Biochemist: What is the target, and what are we starting from?

Structural biologist: It is a TIGR03982 family His-Xaa-Ser system protein from Kordiimonas, possibly just one domain of it. The binder is a helical minibinder of 85 residues.

Biochemist: Here is the target sequence: MHFVSAHPKSAAAAFLALGIALGVGLQPAYRILLSGVTQDTYSKLMYDCDHSMRTHLVAKLAFAENASDQKLENLRAAEVGLLSCQDYDLYQKRLMQFGLNAEDLSRMRLVAFEERGQDLLDVVKEHEFRY

And here is the starting binder: SEKEELIEEARELAEKVIEKAEERDDPEFGEKMRKTMEKIKEKLPDLSKDMLIDLVIAHKFIIKMIEAGAEELALKLAKFILKLM

Folding the sequences together gives this model.
């Protein structure tokens, strides 16, 4: 018990260094797992927001081309539909609170977009060769 | 017409993507994004209304990715869109 000053300080430094190394090494794995587990929910919320944005854009252009009471009602309904984008924004904030960063969310957005594009290509191929 | 308005909106968003990309401190990223967006702009008149609508929405996401500093991912998305065209 006679290595008091050197051993306690060395042990504390070693424990701190180990804690830092584990934190650095485990954080990327945690973010990957969290992204993977939440990807489906993220993609669904993104799709719902995208659908609302598409509907709103169509309604806005239709009203601008030929204004009518019906087209105004459609535009107002589509504006209410944009509330689905608040759910998407809230979910992204929650994921950041759980430790995902902006790059992780951008990767999840790219994955969701690629899944949508691949699904469309598969449907076109089925219709071309279904007979 | 609706299609002409969609083409102009998509063109404006493509120009904004280029502007945001060139504001970054990565000349290679800015150059690659410009090349990709110029190719997309060339194909806009040939797209259906449905594809133009999807493109407008996708460009808004690309801008958000650039602003978040996810430059490589933004370029991957832009190239994927061009591949679908």
């Amino acid at each position: 018990m006679h290595f008091v000053s050197a051993h306690p300080k060395s042990a504390a430094a070693a424990f701190l260094a180990l804690g830092i190394a584990l934190g650095v090494g485990l954080q990327p794995a945690y973010r990957i797992l969290l992204s993977g587990v939440t990807q489906d929910t993220y993609s669904k919320l993104m799709y719902d927001c995208d659908h609302s944005m598409r509907t709103h854009l169509v309604a806005k252009l239709a009203f601008a081309e030929n204004a009518s009471d019906q087209k105004l009602e459609n535009l107002r309904a589509a504006e209410v539909g944009l509330l689905s984008c608040q759910d998407y924004d809230l979910y992204q904030k929650r994921l950041m609170q759980f430790g995902l960063n902006a790059e992780d969310l951008s990767r999840m957005r790219l994955v969701a977009f690629e899944e949508r594009g691949q699904d469309l290509l598969d449907v076109v191929k089925e219709h071309e060769f279904r007979y | 017409s609706e299609k002409e308005e969609l083409i102009e909106e998509a063109r404006e968003l493509a120009e904004k993507v280029i502007e945001k990309a060139e504001e970054r401190d990565d000349p290679e990223f800015g150059e690659k994004m410009r090349k990709t967006m110029e190719k997309i702009k060339e194909k806009l008149p040939d797209l259906s209304k449905d594809m133009l609508i999807d493109l407008v929405i996708a460009h808004k996401f690309i801008i958000k990715m650039i602003e978040a500093g996810a430059e490589e991912l933004a370029l991957k998305l832009a190239k994927f869109i061009l591949k679908l065209m």

Where is the site?

Structural biologist: It spans target helices, mainly from M46 to E65 and from A102 to V124, and mixes hydrophobic and charged side chains. The binder meets it with helices 1, 3 and 4. All the structures are computed, so every effect on binding is a prediction rather than a measurement.

Biochemist: What does D to H at position 54 do, in the binder's helix 3?

Structural biologist: It is predicted to impair binding. Binder D54 forms salt bridges with target R54 and R116, which a mostly neutral histidine cannot replace. That may matter in this design, but the variant has no reliable docked arrangement, so its contacts are unknown. The starting design remains the running best.

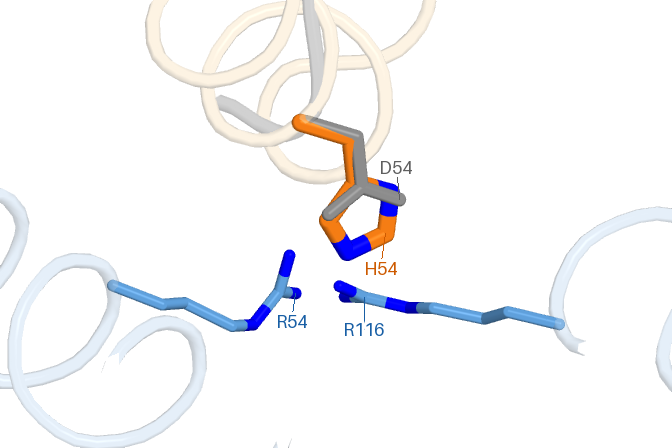
D to H at binder position 54, overlaid on the earlier pose near target R54 and R116, with the old side chain gray, the new one orange and target residues blue. Dashes in these pictures mark polar contacts in a single prediction; some don't hold up in repeat predictions, and the text doesn't count them.

Biochemist: And L to E at position 77, in helix 4?

Structural biologist: A predicted loss. The leucine rests against target L110 and F113, and the glutamate variant cannot be placed with confidence. Presumably a carboxylate pays too much for shedding water beside those hydrophobic side chains.

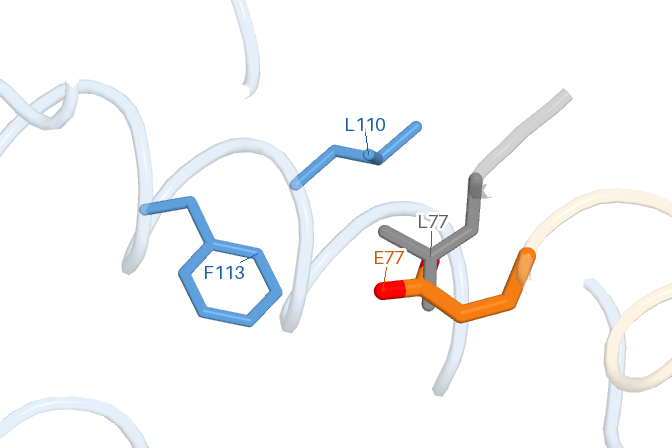
L to E at binder position 77, with target L110 and F113.

Biochemist: One turn along, what about F to H at position 80?

Structural biologist: The modelled interface deteriorates. Binder F80 lies across target F113, E114 and G117, where glycine leaves room for a broad ring. Histidine is smaller and more polar, so it probably covers that surface less well, though its placement is too uncertain to check.

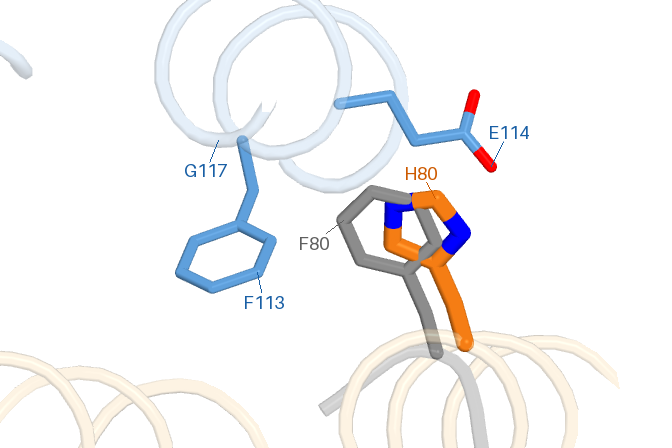
F to H at binder position 80, with target F113, E114 and G117.

Biochemist: How does F to E at position 61, in helix 3, fare?

Structural biologist: Predicted binding is essentially unchanged. The phenylalanine touches target D50 and R109. Glutamate forms a salt bridge with R109 but brings its charge close to D50, so attraction and repulsion may cancel. The mutation is not kept.

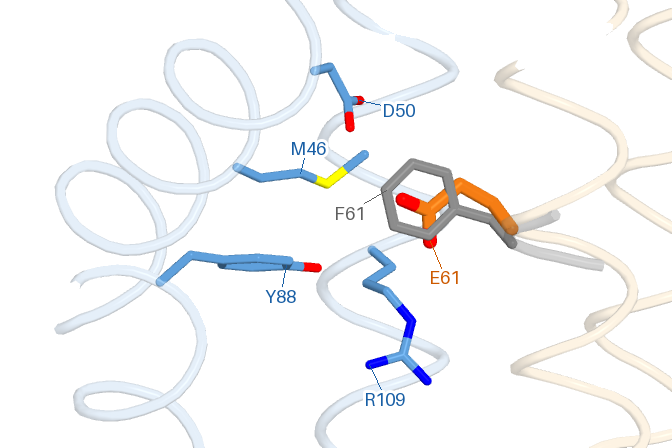
F to E at binder position 61, with target M46, D50, Y88 and R109.

Biochemist: What happens with I to N at position 57, in the same helix?

Structural biologist: That mutation is predicted to impair binding. Isoleucine sits against target M53 and R54, whose long side chains offer nonpolar surface. A short polar amide seems a poor substitute, although the variant yields no dependable pose.

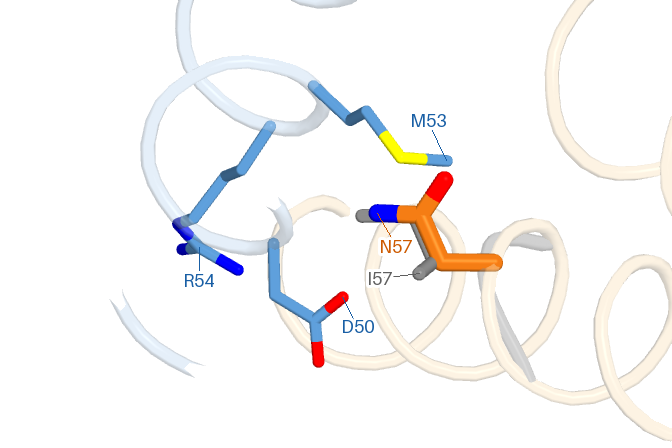
I to N at binder position 57, overlaid on the earlier pose, with target D50, M53 and R54.

Biochemist: And its neighbour, V to T at position 56?

Structural biologist: This brings a predicted loss. Valine contacts target L57. Threonine has nearly the same shape but trades a methyl for a hydroxyl, which a leucine side chain cannot hydrogen-bond with. The docking becomes uncertain, so that explanation is an inference.

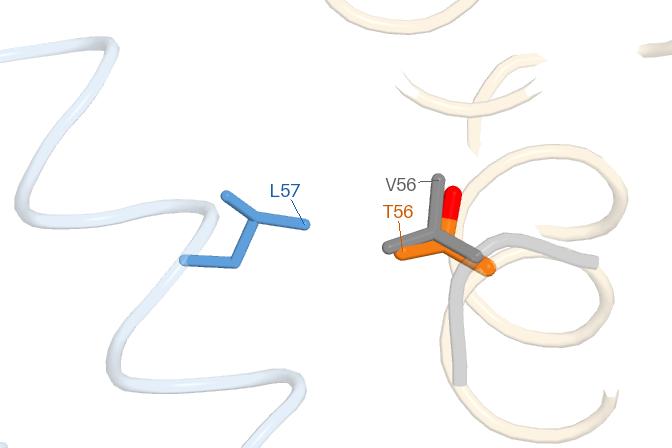
V to T at binder position 56, with target L57.

Biochemist: What about D to L at position 54 together with A to N at position 70, in a loop?

Structural biologist: The modelled interface deteriorates, with no convincing placement for the binder. Leucine cannot keep the salt bridges to target R54 and R116, while the original A70 only grazes target S106. The lost charge is a plausible cause, but the two mutations cannot be separated here. The running best is still the starting design.

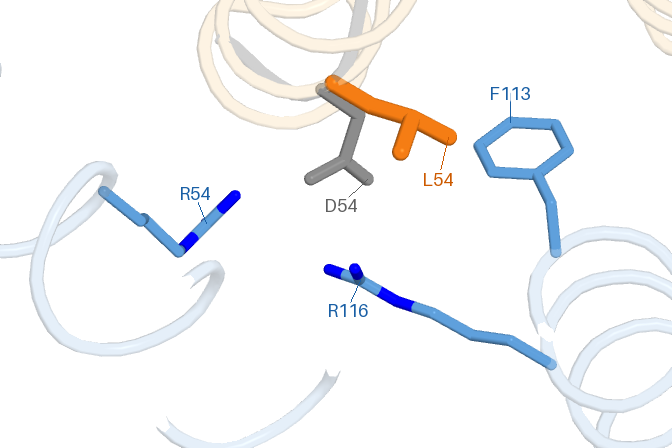
D to L at binder position 54, overlaid on the earlier pose, with target R54, F113 and R116.

Biochemist: In helix 1, what comes of E to L at position 2 with E to M at position 5?

Structural biologist: Together they give a predicted gain. Both glutamates lie against target L61, and binder E2 is also near the like charge of target E65. Now L2 contacts L61 and hydrogen-bonds to E65 through its backbone, while M5 touches both. Less repulsion and better hydrophobic cover probably help, though neither mutation can be credited alone. Both enter the running best.

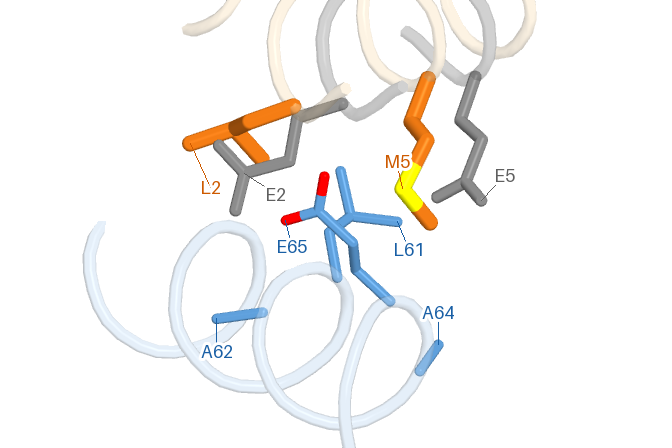
E to L at binder position 2 and E to M at position 5, with target L61, A62, A64 and E65.

Biochemist: On that background, what does I to V at position 57 do?

Structural biologist: The modelled interface is about as good as before. Isoleucine touches target M53 here, and valine touches M53 and R54. Binder K60 also reaches M53, and binder F61 reaches target M46. A slightly smaller branched hydrocarbon seems tolerable, but isoleucine stays.

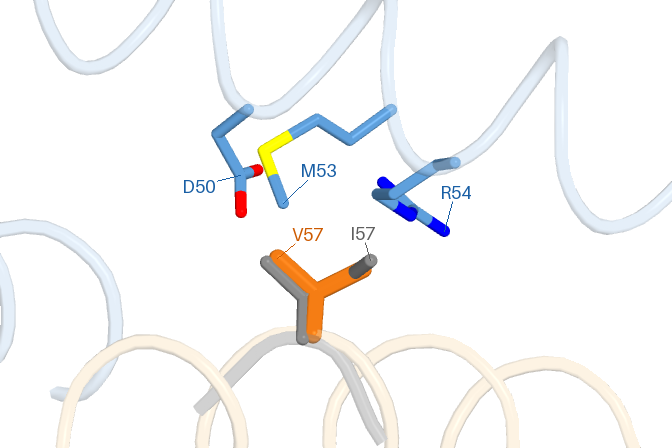
I to V at binder position 57, with target D50, M53 and R54.

Biochemist: And F to E at position 61, now with the altered helix 1?

Structural biologist: Here it is predicted to improve binding. Phenylalanine lies against target M53 and R109, whereas glutamate lies against R109 and F113 and forms a salt bridge with R109. Binder M65 loses contact with that arginine, and the positive charge of binder K64 comes near it. Unlike before, the glutamate shows no close approach to target D50, which may explain the difference. E61 joins the running best.

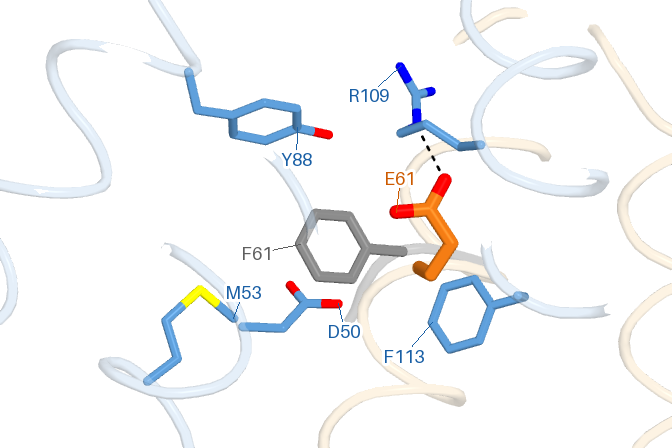
F to E at binder position 61, with target D50, M53, Y88, R109 and F113.

Biochemist: What does D to H at position 54 do in this setting?

Structural biologist: It gives a predicted gain and is carried forward. By now the aspartate bridges only to target R54, and histidine lies against that arginine instead. With no R116 bridge to lose, the exchange may cost less, but the contacts do not fully explain the reversal. The same mutation can fare differently as the surrounding design changes.

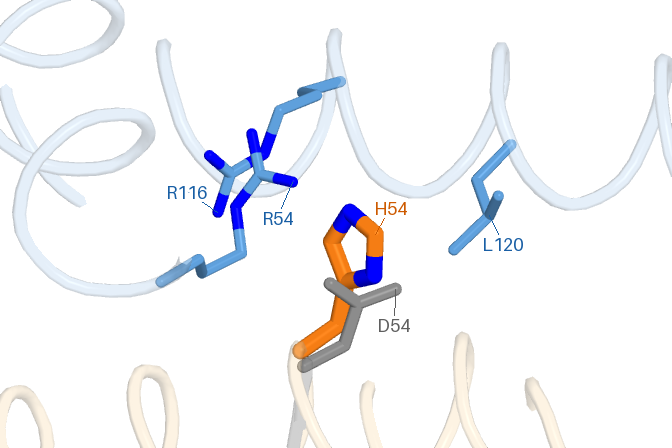
D to H at binder position 54, with target R54, R116 and L120.

Biochemist: What about L to E at position 13, in helix 1?

Structural biologist: The modelled interface improves, and E13 becomes part of the running best. Neither side chain makes steady contact with the target. Elsewhere, binder E9 settles against target L57 and L61, binder E61 moves near the like charge of target D50, and binder L84 leaves target G117. The effect looks indirect, perhaps a shift in how the helices sit, and these contacts do not settle its cause.

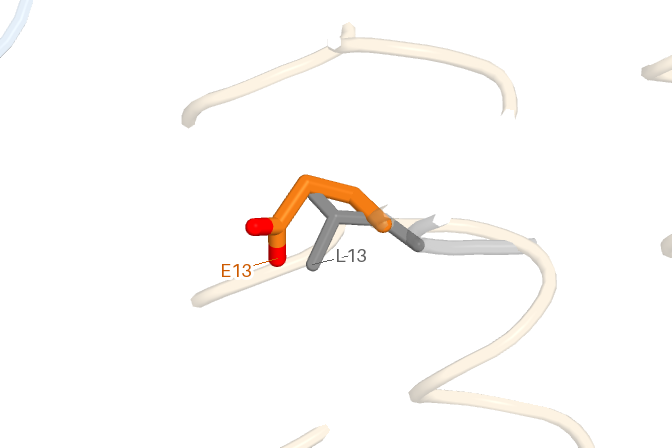
L to E at binder position 13, with no target residue close enough to be drawn.

Biochemist: How does I to N at position 57 fare on this running best?

Structural biologist: It causes a large predicted loss. Isoleucine fits against target D50, M53 and R54. Asparagine keeps M53 and hydrogen-bonds to D50, including its backbone, but loses R54. Binder E61 also stops packing against target R109, though it moves clear of D50. The new hydrogen bonds apparently cannot repay the lost nonpolar fit, which agrees with valine being tolerated.

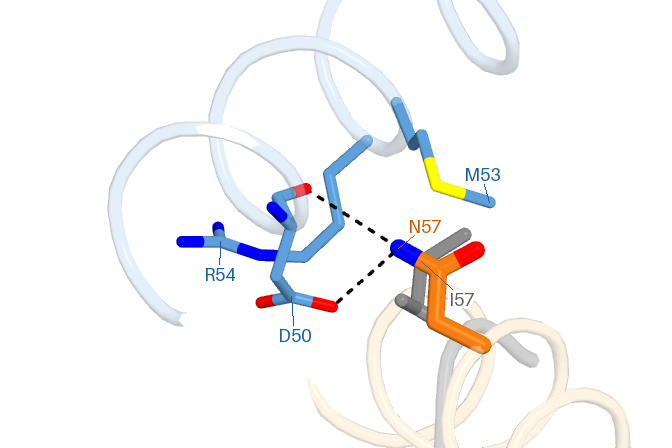
I to N at binder position 57, with target D50, M53 and R54.

Biochemist: And L to A at position 73, in helix 4?

Structural biologist: Alanine is predicted to impair binding. Leucine rests on target S106 and R107, while alanine only brushes S106 and L110. Binder E61 again loses its packing against target R109. A methyl group is probably too short to fill this space, so leucine stays.

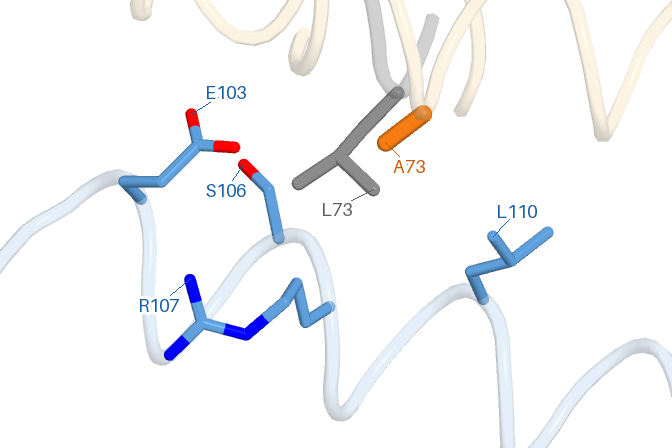
L to A at binder position 73, with target E103, S106, R107 and L110.

Biochemist: What does H to L at position 54 give?

Structural biologist: A predicted loss. Histidine now touches target R54 and L120. Leucine keeps L120 and reaches F113 but gives up R54. Keeping contact with that arginine may matter more than adding hydrophobic surface, and histidine is retained.

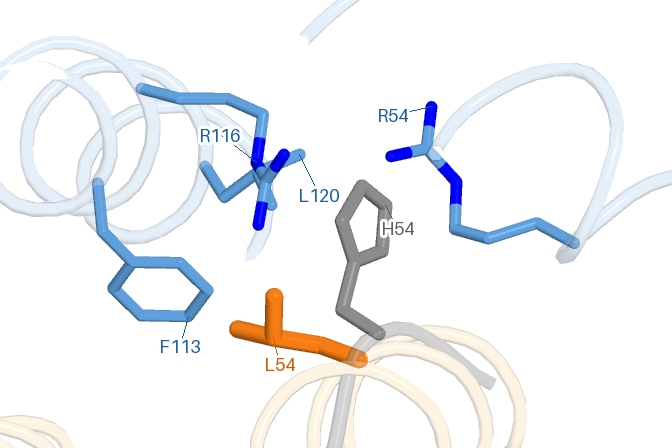
H to L at binder position 54, with target R54, F113, R116 and L120.

Biochemist: What about K to D at position 64, in helix 3?

Structural biologist: The modelled interface deteriorates sharply. Lysine lies against target R109, whereas aspartate hardly reaches it. Binder E61 loses its packing on R109 too, and binder E9 loses target L57. Opposite charge alone is evidently not enough. The lysine's length probably matters, and an aspartate one turn from E61 may repel it. K64 stays.

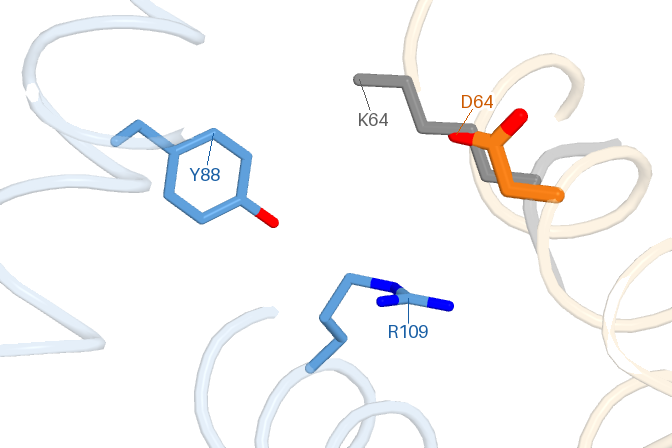
K to D at binder position 64, with target Y88 and R109.

Biochemist: And L to F at position 73?

Structural biologist: There is no clear predicted gain or loss. Phenylalanine keeps the leucine's contacts with target S106 and R107 and extends to E103 and L110. Binder L84 regains target G117, but binder E72 approaches the like charge of target E103, perhaps offsetting the extra packing. The running best keeps leucine.

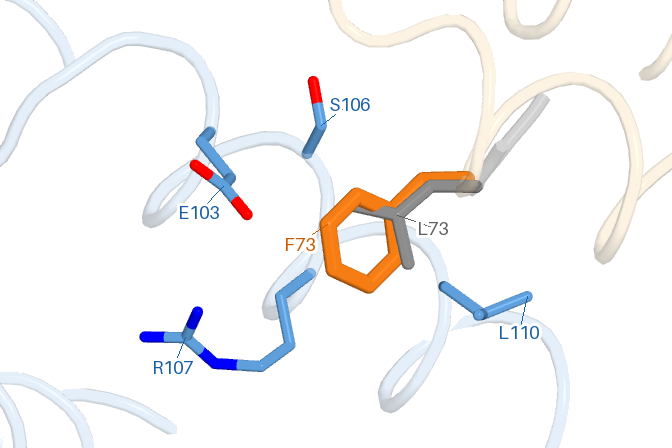
L to F at binder position 73, with target E103, S106, R107 and L110.

Biochemist: Which design is best overall?

Structural biologist: The one carrying E to L at position 2, E to M at position 5, L to E at position 13, D to H at position 54 and F to E at position 61. It shows a large predicted gain over the start, and its interface is modelled with confidence.

Its sequence is: SLKEMLIEEAREEAEKVIEKAEERDDPEFGEKMRKTMEKIKEKLPDLSKDMLIHLVIAHKEIIKMIEAGAEELALKLAKFILKLM

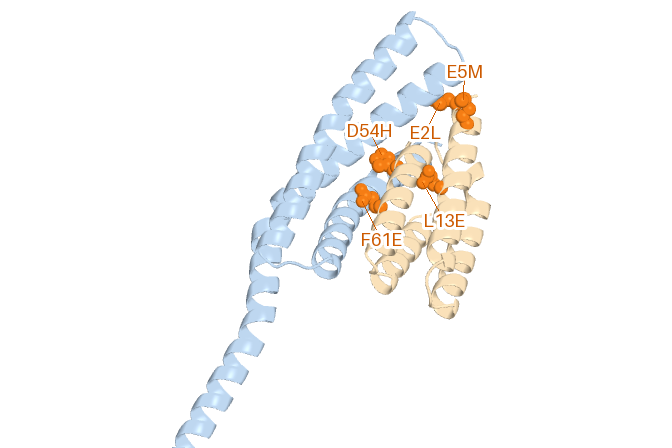
The whole final complex, with the target pale blue, the binder pale orange and side chains that differ from the start as orange spheres.

Biochemist: So what does this target want from a binder?

Structural biologist: The predictions favor hydrophobic cover for target L57 and L61, from binder L2, M5, L6 and V56, and a branched hydrocarbon at position 57 against target M53. Along target L110, F113 and G117, they favor nonpolar L77 and F80, with I81 and L84 extending that face toward target L121. Position 73 does best with a bulky side chain such as leucine or phenylalanine.

At the arginines, they favor binder E61 and the long K64 beside target R109, and binder H54 against target R54. The gains at 61 and 54 appear only after other mutations, as does the indirect one from E13, so they may not transfer to another design.

They argue against polar replacements at binder positions 56, 57, 77 and 80, leucine at 54, alanine at 73 and aspartate at 64, and probably against an acidic side chain facing target E65.